A self-test on an antibody and a sulfur carrier protein

The target is the molybdopterin synthase sulfur carrier subunit from Archaea, a small protein whose tail ends in a Gly-Gly motif that carries sulfur for cofactor synthesis.

Target sequence: MRVTVRFFAVYRDIAGGKEQQIEFDAHASVETLLEALFRRSPRLRQEIVDDDGNLREYVGVLANGRHVRDLKGLPTPLADGDVVSLFPPVAGGTP

The binder is an antibody Fv, a heavy and a light variable domain, each numbered sequentially along the chain shown.

Starting design: VH: QVQLVQSGAEVKKPGASVKVSCKASGYTDDDYYIHWVRQAPGQRLEWMGDILYDLGWTGYNQKFKGRVTITRDTSASTAYMELSSLRSEDTAVYYCARDDDGDDVSWGQGTLVTVSS VL: DIVMTQSPLSLPVTPGEPASISCRSRQSLLYADEFLFLAWYLQKPGQSPQLLIYKASNRDSGVPDRFSGSGSGTDFTLKISRVEAEDVGVYYCFQSVTLPATFGGGTKLEIK

The two are predicted to dock like this:
Amino acid sequence: MRVTVRFFAVYRDIAGGKEQQIEFDAHASVETLLEALFRRSPRLRQEIVDDDGNLREYVGVLANGRHVRDLKGLPTPLADGDVVSLFPPVAGGTP
Amino acid sequence: QVQLVQSGAEVKKPGASVKVSCKASGYTDDDYYIHWVRQAPGQRLEWMGDILYDLGWTGYNQKFKGRVTITRDTSASTAYMELSSLRSEDTAVYYCARDDDGDDVSWGQGTLVTVSS
Amino acid sequence: DIVMTQSPLSLPVTPGEPASISCRSRQSLLYADEFLFLAWYLQKPGQSPQLLIYKASNRDSGVPDRFSGSGSGTDFTLKISRVEAEDVGVYYCFQSVTLPATFGGGTKLEIK
Repeated sequence: MRVTVRFFAVYRDIAGGKEQQIEFDAHASVETLLEALFRRSPRLRQEIVDDDGNLREYVGVLANGRHVRDLKGLPTPLADGDVVSLFPPVAGGTP
Repeated sequence: QVQLVQSGAEVKKPGASVKVSCKASGYTDDDYYIHWVRQAPGQRLEWMGDILYDLGWTGYNQKFKGRVTITRDTSASTAYMELSSLRSEDTAVYYCARDDDGDDVSWGQGTLVTVSS
Repeated sequence: DIVMTQSPLSLPVTPGEPASISCRSRQSLLYADEFLFLAWYLQKPGQSPQLLIYKASNRDSGVPDRFSGSGSGTDFTLKISRVEAEDVGVYYCFQSVTLPATFGGGTKLEIK
């Protein structure tokens, strides 16, 4: 299964692009997606999760347009073709 | 070249609402922010909020949350800002600004909203 | 809210001479140890604002190289090496690192 990660604002600079495709053999969650992403783009880890692995306050993590805090949080399951959008708690794209 | 055209000037009474439109034309993708900024006479610019146009995700200045609603219509390439429960202090020029990935910001021409009894 | 303090409030300048505008934020504008979320805008009389400088020091496309920005953390400076008549207007610094985004109080540049 394949999930698209879309980056916005300064996350594009850190990740080096507007999106990535991440493939999974079986089941995926927002958490497993983020872990795979952090292996590719290690600098994103400290911007998105704290030292305990919890999602930092006000970070945008949308699964198919809904914030994961309104879903199951990091355990939220993902399906083939899902889109996860990531954006920082800043105003606009870049200053 | 992106151009932003805002709706025309409005005169309102206290307690009413106003909805200002901001139409983008020219080459545009959907992955930009639209900011709303106002300027009362003789005052500094004041950021009201934004919308990540593609996703419809909004951020608000808490000063206005509860009175400001920012929306968009992707089929019309148009963003909207609605301000409710108007007061005389809301008399200002209201601007939209398009922020396309950081280094390119375009501004609308501004919309004067006058609130008077 | 991050308070942004500009000085001077009014700046009369003789054409051809340099100008310097200060902006101080109460909190650091540094994001991810790398990105400074500080911009400079010029609002000419009767016009919408226009971007001059982004990320503290990068000139926007089409901005003359007589404009330069510098600074770090909480102290930022906009310099105009040789002021021209077209440079008159109000200059605003702007932070977007923390919601709500906030503007400085403005510096009115005038020709004397």

The starting design straddles the target's tail. Heavy Leu52, Leu55 and Trp57 cover a greasy patch that includes the target's Phe8 and Phe87. Heavy Asp31, Asp54 and Asp101 pair with its basic residues Arg6, Arg12 and Lys18. Light Tyr31, Phe35 and Phe37 gather around its Val10, while light Ser96 and Leu99 lie along its tail at Val90 and Ala91. Every structure and every verdict below comes from computation; nothing here has been measured. Each mutant is compared with the current lead, which at first is the starting design.

Problem: One mutant combines heavy Leu55 to Val in the second heavy loop with light Tyr31 to Thr and light Ser96 to Asp in the first and third light loops. Does it help?

Solution: It is expected to hurt badly, so the lead stays. In the lead, heavy Leu55 packs on the target's Phe8 and Phe87, light Tyr31 packs on Val10, Glu47 and Val90 and hydrogen-bonds to Glu47, and light Ser96 pairs backbone to backbone with Ala91. The mutant's placement is too uncertain to read new contacts, so no replacement can be singled out.

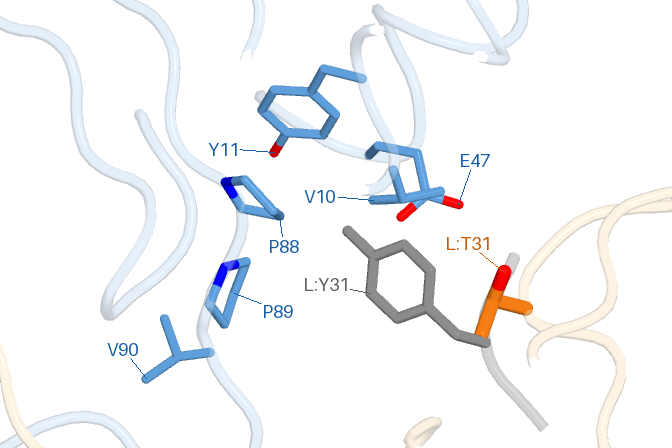
Light Tyr31 to Thr beside the target's Val10, Glu47 and Val90, with the old side chain gray, the new one orange and target residues blue. Throughout, dashed lines are the polar contacts of just the one model drawn; the discussion ignores those that don't recur across predictions.

Problem: The next mutant carries heavy Leu55 to Trp, light Glu34 to Trp and light Ser96 to Ile. What happens?

Solution: This too is expected to hurt badly, and the lead is unchanged. The lead's light Glu34 forms a salt bridge with the target's Arg43, which an uncharged Trp cannot make. The model gives no trustworthy placement for this mutant either, so the loss may equally involve heavy position 55 or light position 96.

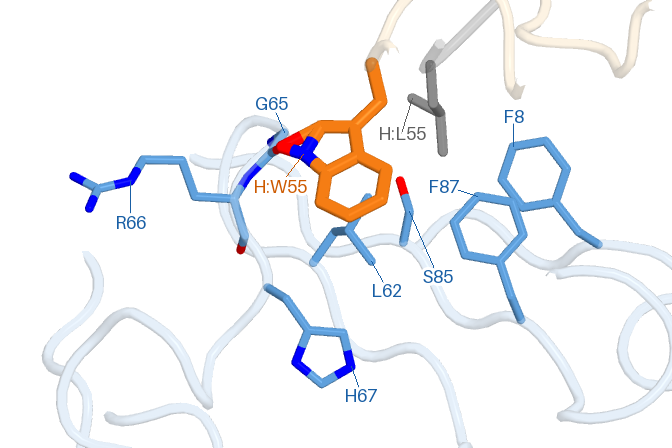
Heavy Leu55 to Trp near the target's Phe8, Leu62, His67 and Phe87.

Problem: Consider heavy Leu52 to Ile in the second heavy loop, heavy Gly102 to Ser in the third, and light Phe94 to Trp in the third light loop. Better or worse?

Solution: The trio is expected to help and becomes the current lead. Heavy Ile52 still packs on the target's Phe8 and Phe87, as one greasy side chain replaces another. Heavy Ser102 loses a slight touch on Thr94 and Pro95, while light Trp94 gains a slight one on Ala91 and Thr94. Heavy Asp101 also picks up a salt bridge with Lys18, but which replacement matters is unresolved.

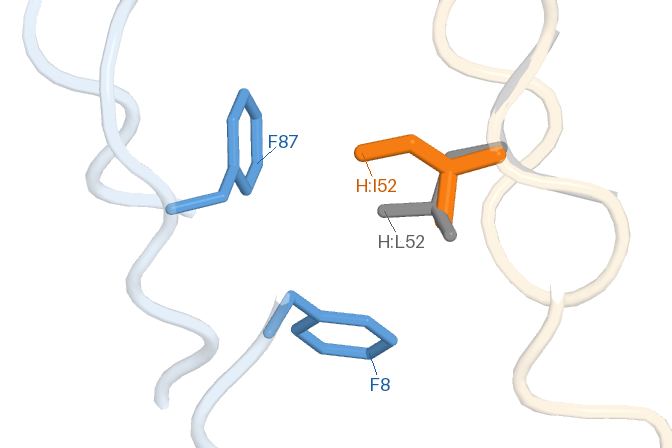
Heavy Leu52 to Ile, with the target's Phe8 and Phe87.

Problem: Now heavy Asp100 becomes Glu, light Leu38 becomes Val and light Ser96 becomes Leu. What is the effect?

Solution: A large loss is expected, and the lead is kept. The whole pose shifts. Heavy Glu100 gains a salt bridge with the target's Lys18, but its backbone hydrogen bond moves from Thr94 to Arg12. Light Leu96 loses the backbone pairing with Ala91, and light Val38 drops a faint contact with Pro95. Heavy Tyr33 and Trp47 also let go of the tail, so the new charge pair probably does not repay the lost tail contacts.

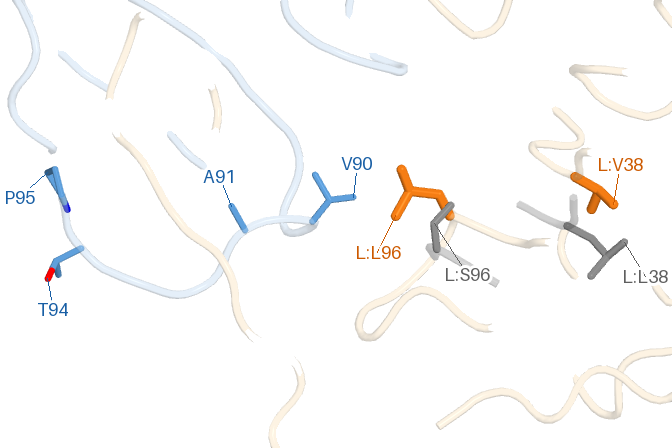
Light Ser96 to Leu and light Leu38 to Val, with the target's Val90, Ala91, Thr94 and Pro95.

Problem: Heavy Asp31 to Pro and heavy His35 to Leu, both in the first heavy loop, join heavy Asp101 to Glu in the third. Does the mutant gain?

Solution: No; it is expected to hurt, and the lead stands. Heavy Asp31 had salt bridges with the target's Arg6 and Arg12, and uncharged Pro31 has no steady contact. Heavy Glu101 keeps its pairing with Lys18 but not with Arg12. Heavy Leu35 trades packing on Ala91 for Gly92 and Gly93. Lost charge pairing is a likely contributor, though the three changes are not separated.

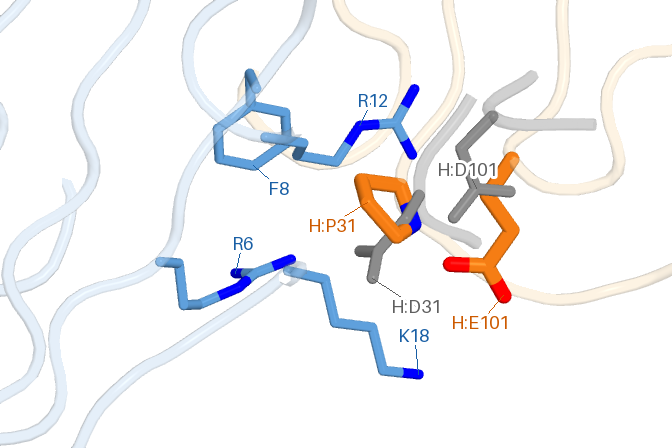
Heavy Asp31 to Pro and heavy Asp101 to Glu, with the target's Arg6, Arg12 and Lys18.

Problem: What follows from heavy Asp50 to Thr and heavy Ile52 to Phe in the second heavy loop, along with light Leu38 to Val?

Solution: The mutant is expected to hurt badly and is set aside. Heavy Asp50's side chain bonds to the backbone of the target's Gly92, while Thr50 only grazes Ala91 and Gly92. Heavy Phe52 still packs on Phe8 and Phe87, but neighboring heavy Leu55 loses Phe8, perhaps because the bulkier ring crowds it. Light Val38 again loses its faint touch on Pro95.

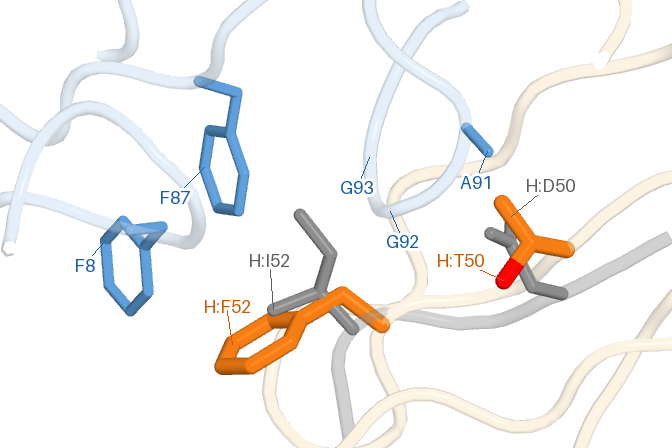
Heavy Ile52 to Phe and heavy Asp50 to Thr, with the target's Phe8, Phe87, Ala91 and Gly92.

Problem: Heavy Leu55 to Ile is combined with light Tyr31 to Ile and light Asp60 to Ser in the second light loop. Which way does it go?

Solution: It is expected to help, and it is the new current lead. Heavy Ile55 keeps the target's Phe8 and Phe87 but gives up Leu62 and Ser85. Light Ile31 keeps Val10 and Glu47 while losing Val90 and the hydrogen bond to Glu47. Light position 60 has no steady contact before or after. Elsewhere, heavy Tyr33 gains packing on Phe8 and a hydrogen bond to the backbone of Ala9, which may offset those losses.

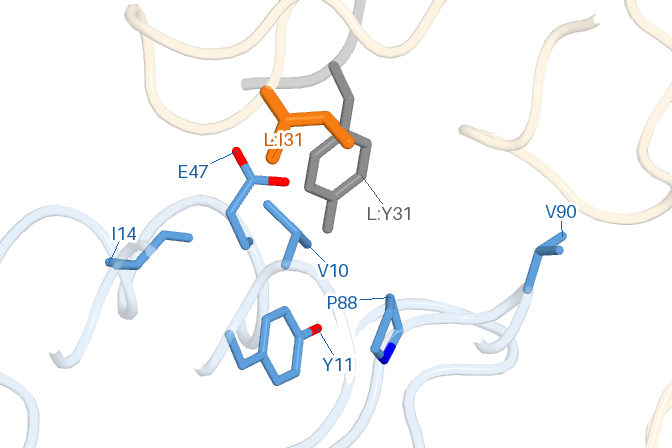
Light Tyr31 to Ile, with the target's Val10, Glu47 and Val90.

Problem: Heavy Tyr33 becomes Ser, heavy Asp99 becomes Leu and light Phe35 becomes Asp. Is this an improvement?

Solution: Far from it: the mutant is expected to hurt badly, and the lead holds. Heavy Tyr33 packs on the target's Phe8, Ala91 and Gly92; heavy Asp99 hydrogen-bonds to Thr94 and to the backbone of Gly93; light Phe35 packs on Asp13 and Ile14. The mutant's pose is unreliable, but light Asp35 would put a negative charge near the target's own Asp13, a plausible part of the trouble.

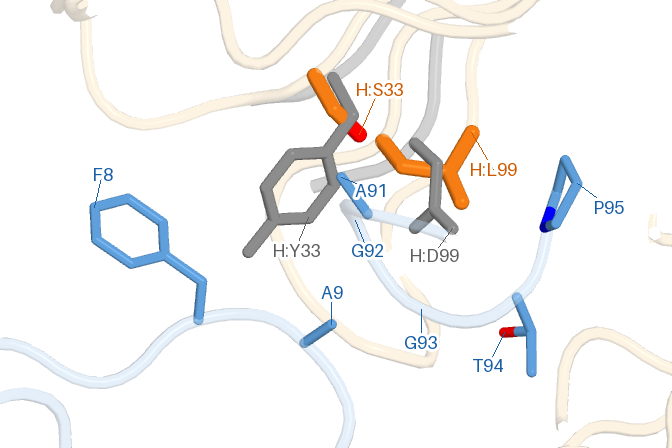
Heavy Asp99 to Leu and heavy Tyr33 to Ser, with the target's Phe8, Ala91, Gly92, Gly93 and Thr94.

Problem: Try heavy Tyr53 to Phe, heavy Val105 to Ile and light Asp33 to Gly. What changes?

Solution: Little; the mutant is expected neither to help nor to hurt noticeably, and the lead is retained. Heavy position 53 has no steady contact either way. Heavy Ile105 swaps packing on the target's Pro95 for a light touch on Thr94, and light Gly33, without a side chain to bond, loses the hydrogen bond to Gln46. These contacts may count for little, or the effects may cancel.

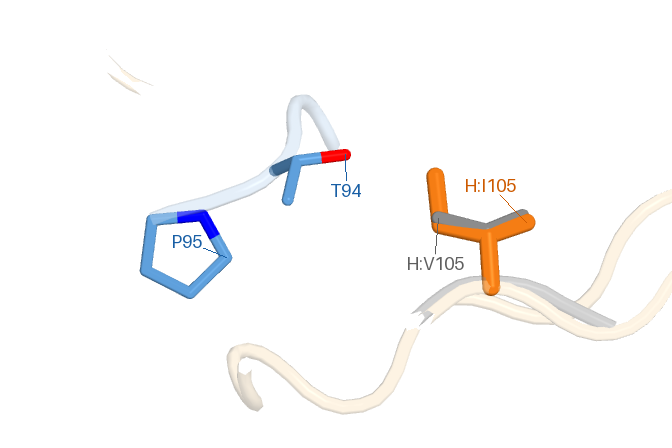
Heavy Val105 to Ile, with the target's Thr94 and Pro95.

Problem: Heavy Tyr53 to Phe appears again, now with light Phe37 to Leu and light Leu99 to Ile. Does the company matter?

Solution: This version is expected to help and becomes the current lead. Light Leu37 stays packed on the target's Val10 but leaves Gly93. Light Ile99 stays on Tyr58 and exchanges Val90 for Pro89. Heavy Phe53 still has no steady contact. The contacts do not explain the gain; they show only that greasy side chains remain greasy.

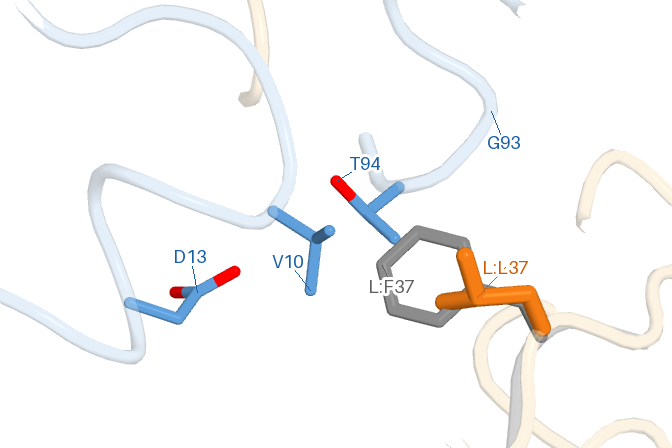
Light Phe37 to Leu, with the target's Val10 and Gly93.

Problem: Heavy Asp31 to Ser and heavy Tyr33 to Leu meet light Lys55 to Ala in the second light loop. What is the result?

Solution: A large loss is expected, and the lead survives. Heavy Asp31 had salt bridges with the target's Arg12 and Lys18; Ser31 keeps only hydrogen bonds to Arg12. Heavy Leu33 holds Ala91 but loses Phe8, Ala9, Gly92 and the bond to Ala9's backbone. Light Ala55 cannot make Lys55's salt bridge with Asp13. Losing charge pairs at both ends is a reasonable suspect, with Tyr33's loss alongside.

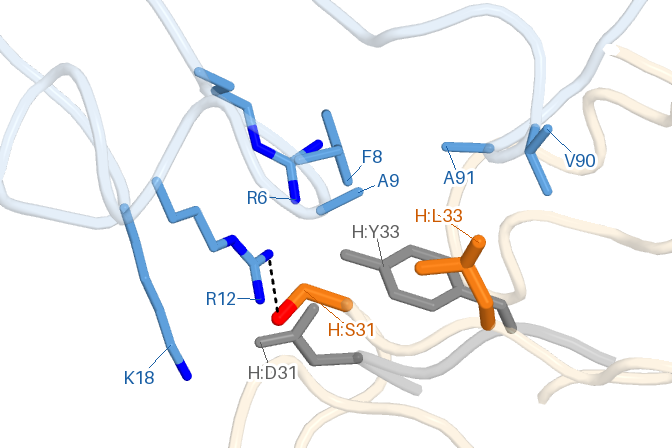
Heavy Tyr33 to Leu and heavy Asp31 to Ser, with the target's Phe8, Ala9, Arg12, Lys18 and Ala91.

Problem: Take heavy His35 to Lys, heavy Asp54 to Gly and heavy Asp103 to His. Help or harm?

Solution: Severe harm is expected, so the lead is not replaced. Heavy His35 loses its hydrogen bond to the backbone of the target's Ala91, and heavy Asp54 its salt bridge with Arg6, which Gly cannot form. Heavy His103 loses only a faint touch on Pro95. Heavy Tyr33 also comes away from Phe8 and the backbone of Ala9. The missing acid at 54 probably contributes, but is not isolated.

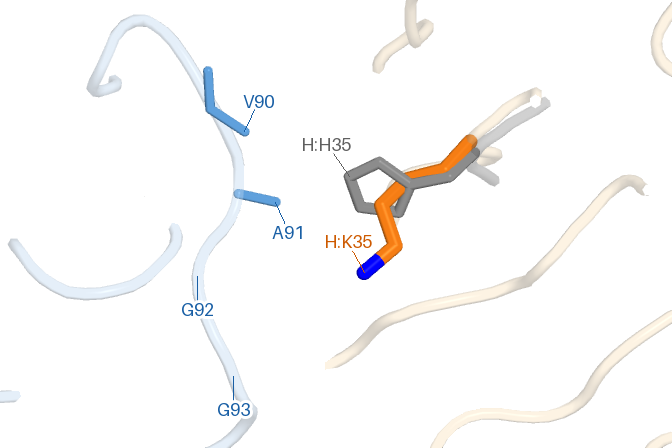
Heavy His35 to Lys, with the target's Ala91 and its neighbors Val90 and Gly92.

Problem: Heavy Asp101 to Glu, light Phe35 to Tyr and light Lys55 to Arg are made together. What is the verdict?

Solution: Roughly even: no clear help or hurt is expected, and the lead remains. Heavy Glu101 keeps the salt bridge with the target's Arg12 and the hydrogen bond to Ala9's backbone. Light Tyr35 still packs on Val10, Asp13 and Ile14, and light Arg55 still pairs with Asp13. Charge and aromatic character are preserved at each site, which probably explains the even result.

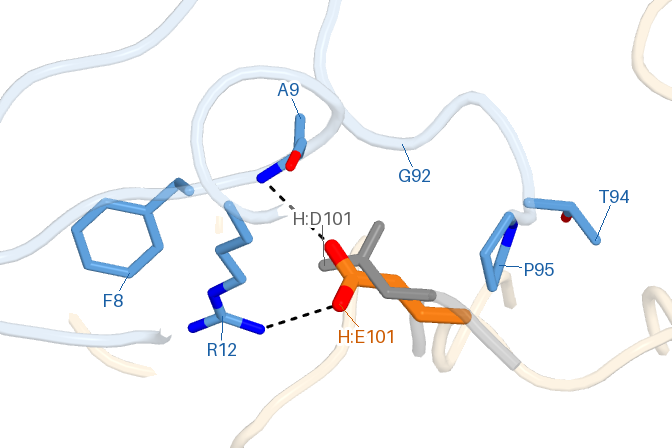
Heavy Asp101 to Glu, with the target's Ala9 and Arg12.

Problem: Heavy Asp104 to Val, light Ala32 to Gln and light Ile99 to Val form the next mutant. How does it fare?

Solution: It is expected to hurt badly, and the lead is kept. Light Gln32 actually gains packing on the target's Glu47 and hydrogen bonds to Gln46 and Glu47. Light Val99 loses Tyr58 but reaches Val90, and heavy Val104 loses a slight touch on Pro95. Away from these sites, heavy His35 and Asp50 lose their bonds to Ala91's backbone. The local contacts do not account for so large a drop.

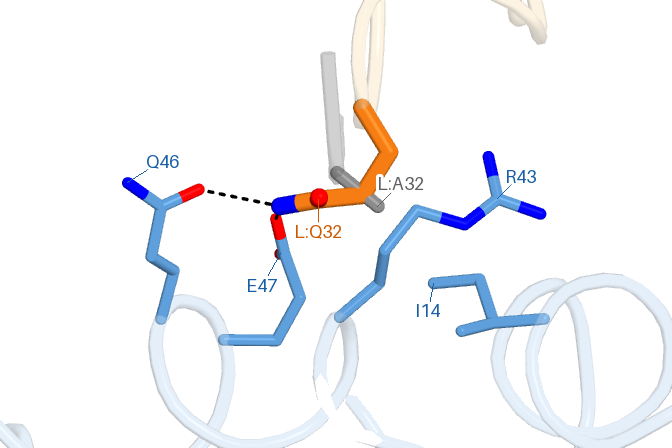
Light Ala32 to Gln, with the target's Ile14, Arg43, Gln46 and Glu47.

Problem: Heavy Asp31 to Ser returns, this time with heavy Tyr33 to His and light Tyr54 to Asp in the framework. What is expected?

Solution: Again a large hurt, and the lead stays put. Heavy Ser31 merely grazes the target's Arg12 and Lys18, where Asp31 had salt bridges. Heavy His33 keeps Phe8, Ala91 and Gly92 but loses Ala9 and the bond to its backbone. Light Asp54 gives up packing on Pro95. Loss of the negative charge at heavy 31 is a likely factor, though not a proven one.

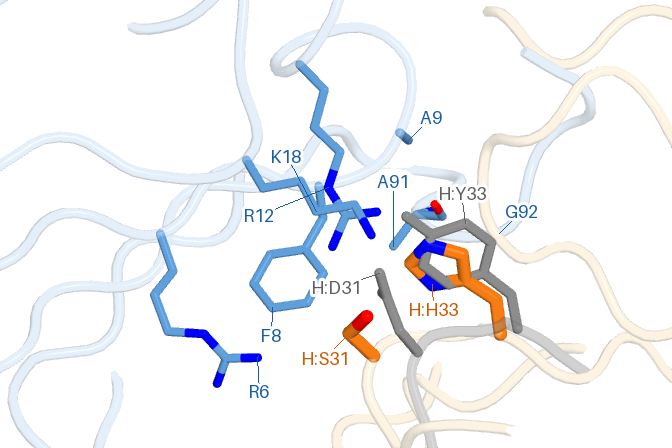
Heavy Tyr33 to His and heavy Asp31 to Ser, with the target's Phe8, Ala9, Arg12 and Lys18.

Problem: Heavy Asp50 to Ile and heavy Asp103 to Ile are paired with light Leu37 to Phe, which restores an earlier residue. Does this work?

Solution: The mutant is expected to hurt badly, leaving the lead in place. Heavy Ile50 only skims the target's Ala91, because a hydrocarbon side chain cannot replace Asp50's hydrogen bond to that residue's backbone. Heavy Ile103 loses a faint touch on Pro95. Light Phe37 still packs on Val10, so it looks a less obvious culprit, though it is not cleared.

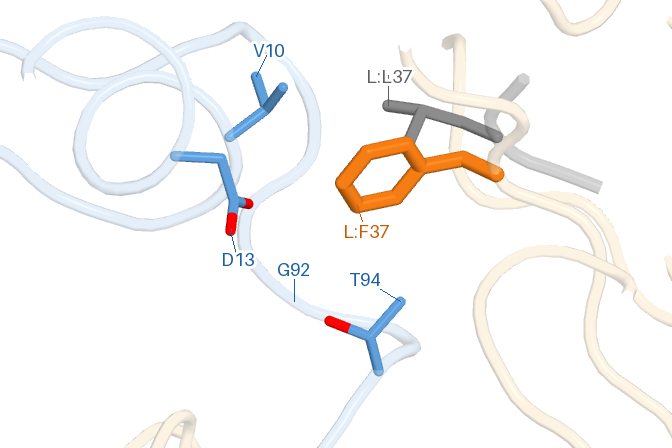
Light Leu37 to Phe, with the target's Val10.

Problem: Finally, heavy Ile52 to Ser, heavy Asp101 to Ala and light Tyr54 to Arg are combined. Better or worse?

Solution: Worse: the mutant is expected to hurt, and the lead is untouched. Heavy Ser52 keeps the target's Phe87 but loses Phe8 and Ala91. Heavy Ala101 loses the salt bridge with Arg12 and the bond to Ala9's backbone. Light Arg54 trades packing on Pro95 for a slight touch on Thr94. A small polar group on a greasy patch and a missing acid are both plausible causes.

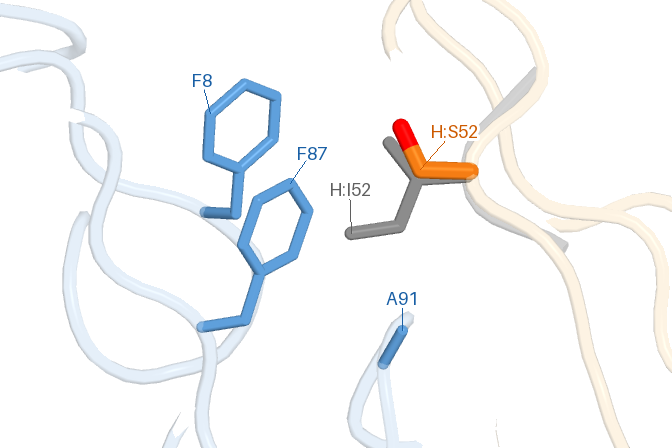
Heavy Ile52 to Ser, with the target's Phe8, Phe87 and Ala91.

The overall best is therefore the mutant with heavy Tyr53 to Phe, light Phe37 to Leu and light Leu99 to Ile, built on the two earlier gains. It is predicted to be far better than the starting design.

Final design: VH: QVQLVQSGAEVKKPGASVKVSCKASGYTDDDYYIHWVRQAPGQRLEWMGDIIFDIGWTGYNQKFKGRVTITRDTSASTAYMELSSLRSEDTAVYYCARDDDSDDVSWGQGTLVTVSS VL: DIVMTQSPLSLPVTPGEPASISCRSRQSLLIADEFLLLAWYLQKPGQSPQLLIYKASNRSSGVPDRFSGSGSGTDFTLKISRVEAEDVGVYYCWQSVTIPATFGGGTKLEIK

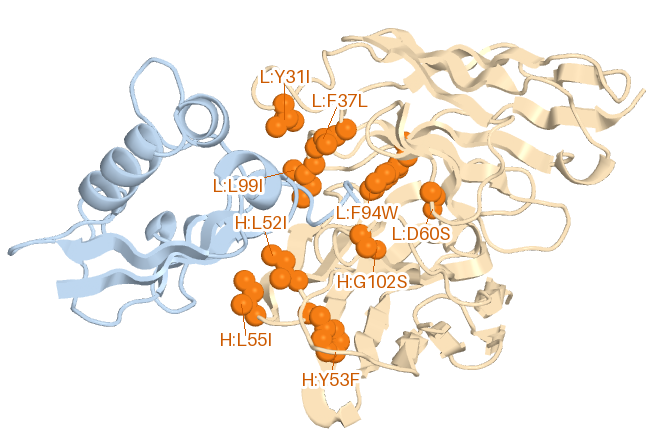
The whole final complex, target pale blue and binder pale orange, with side chains that differ from the start as orange spheres.

What does this target want from a binder? The predictions favor acids on the heavy chain facing its basic residues: Asp31 toward Arg12 and Lys18, Asp54 toward Arg6, and Asp or Glu at 101 toward Arg12. Every mutant that removes one of these acids is expected to do worse, though always with other changes present.

Against Phe8 and Phe87, they favor greasy side chains of middling size. Ile at heavy 52 and 55 appears in mutants expected to help, while Phe or Ser at 52 and Val or Trp at 55 appear in losing ones. Heavy Tyr33 looks worth keeping, since Ser, Leu and His all accompany large losses.

Along the tail, heavy Asp50 and His35 suit the exposed backbone, and light Ser96 is best left alone, with Asp, Ile and Leu all found in poor mutants. On the light side, Ile31, Leu37 and Ile99 serve the greasy surface, an aromatic belongs at 35, and a basic residue at 55 faces Asp13.

What to avoid is stripping charge from the salt bridges, placing an acid near Asp13, or swapping polar groups at the tail for greasy ones. Because replacements always came in threes, these are leanings rather than rules.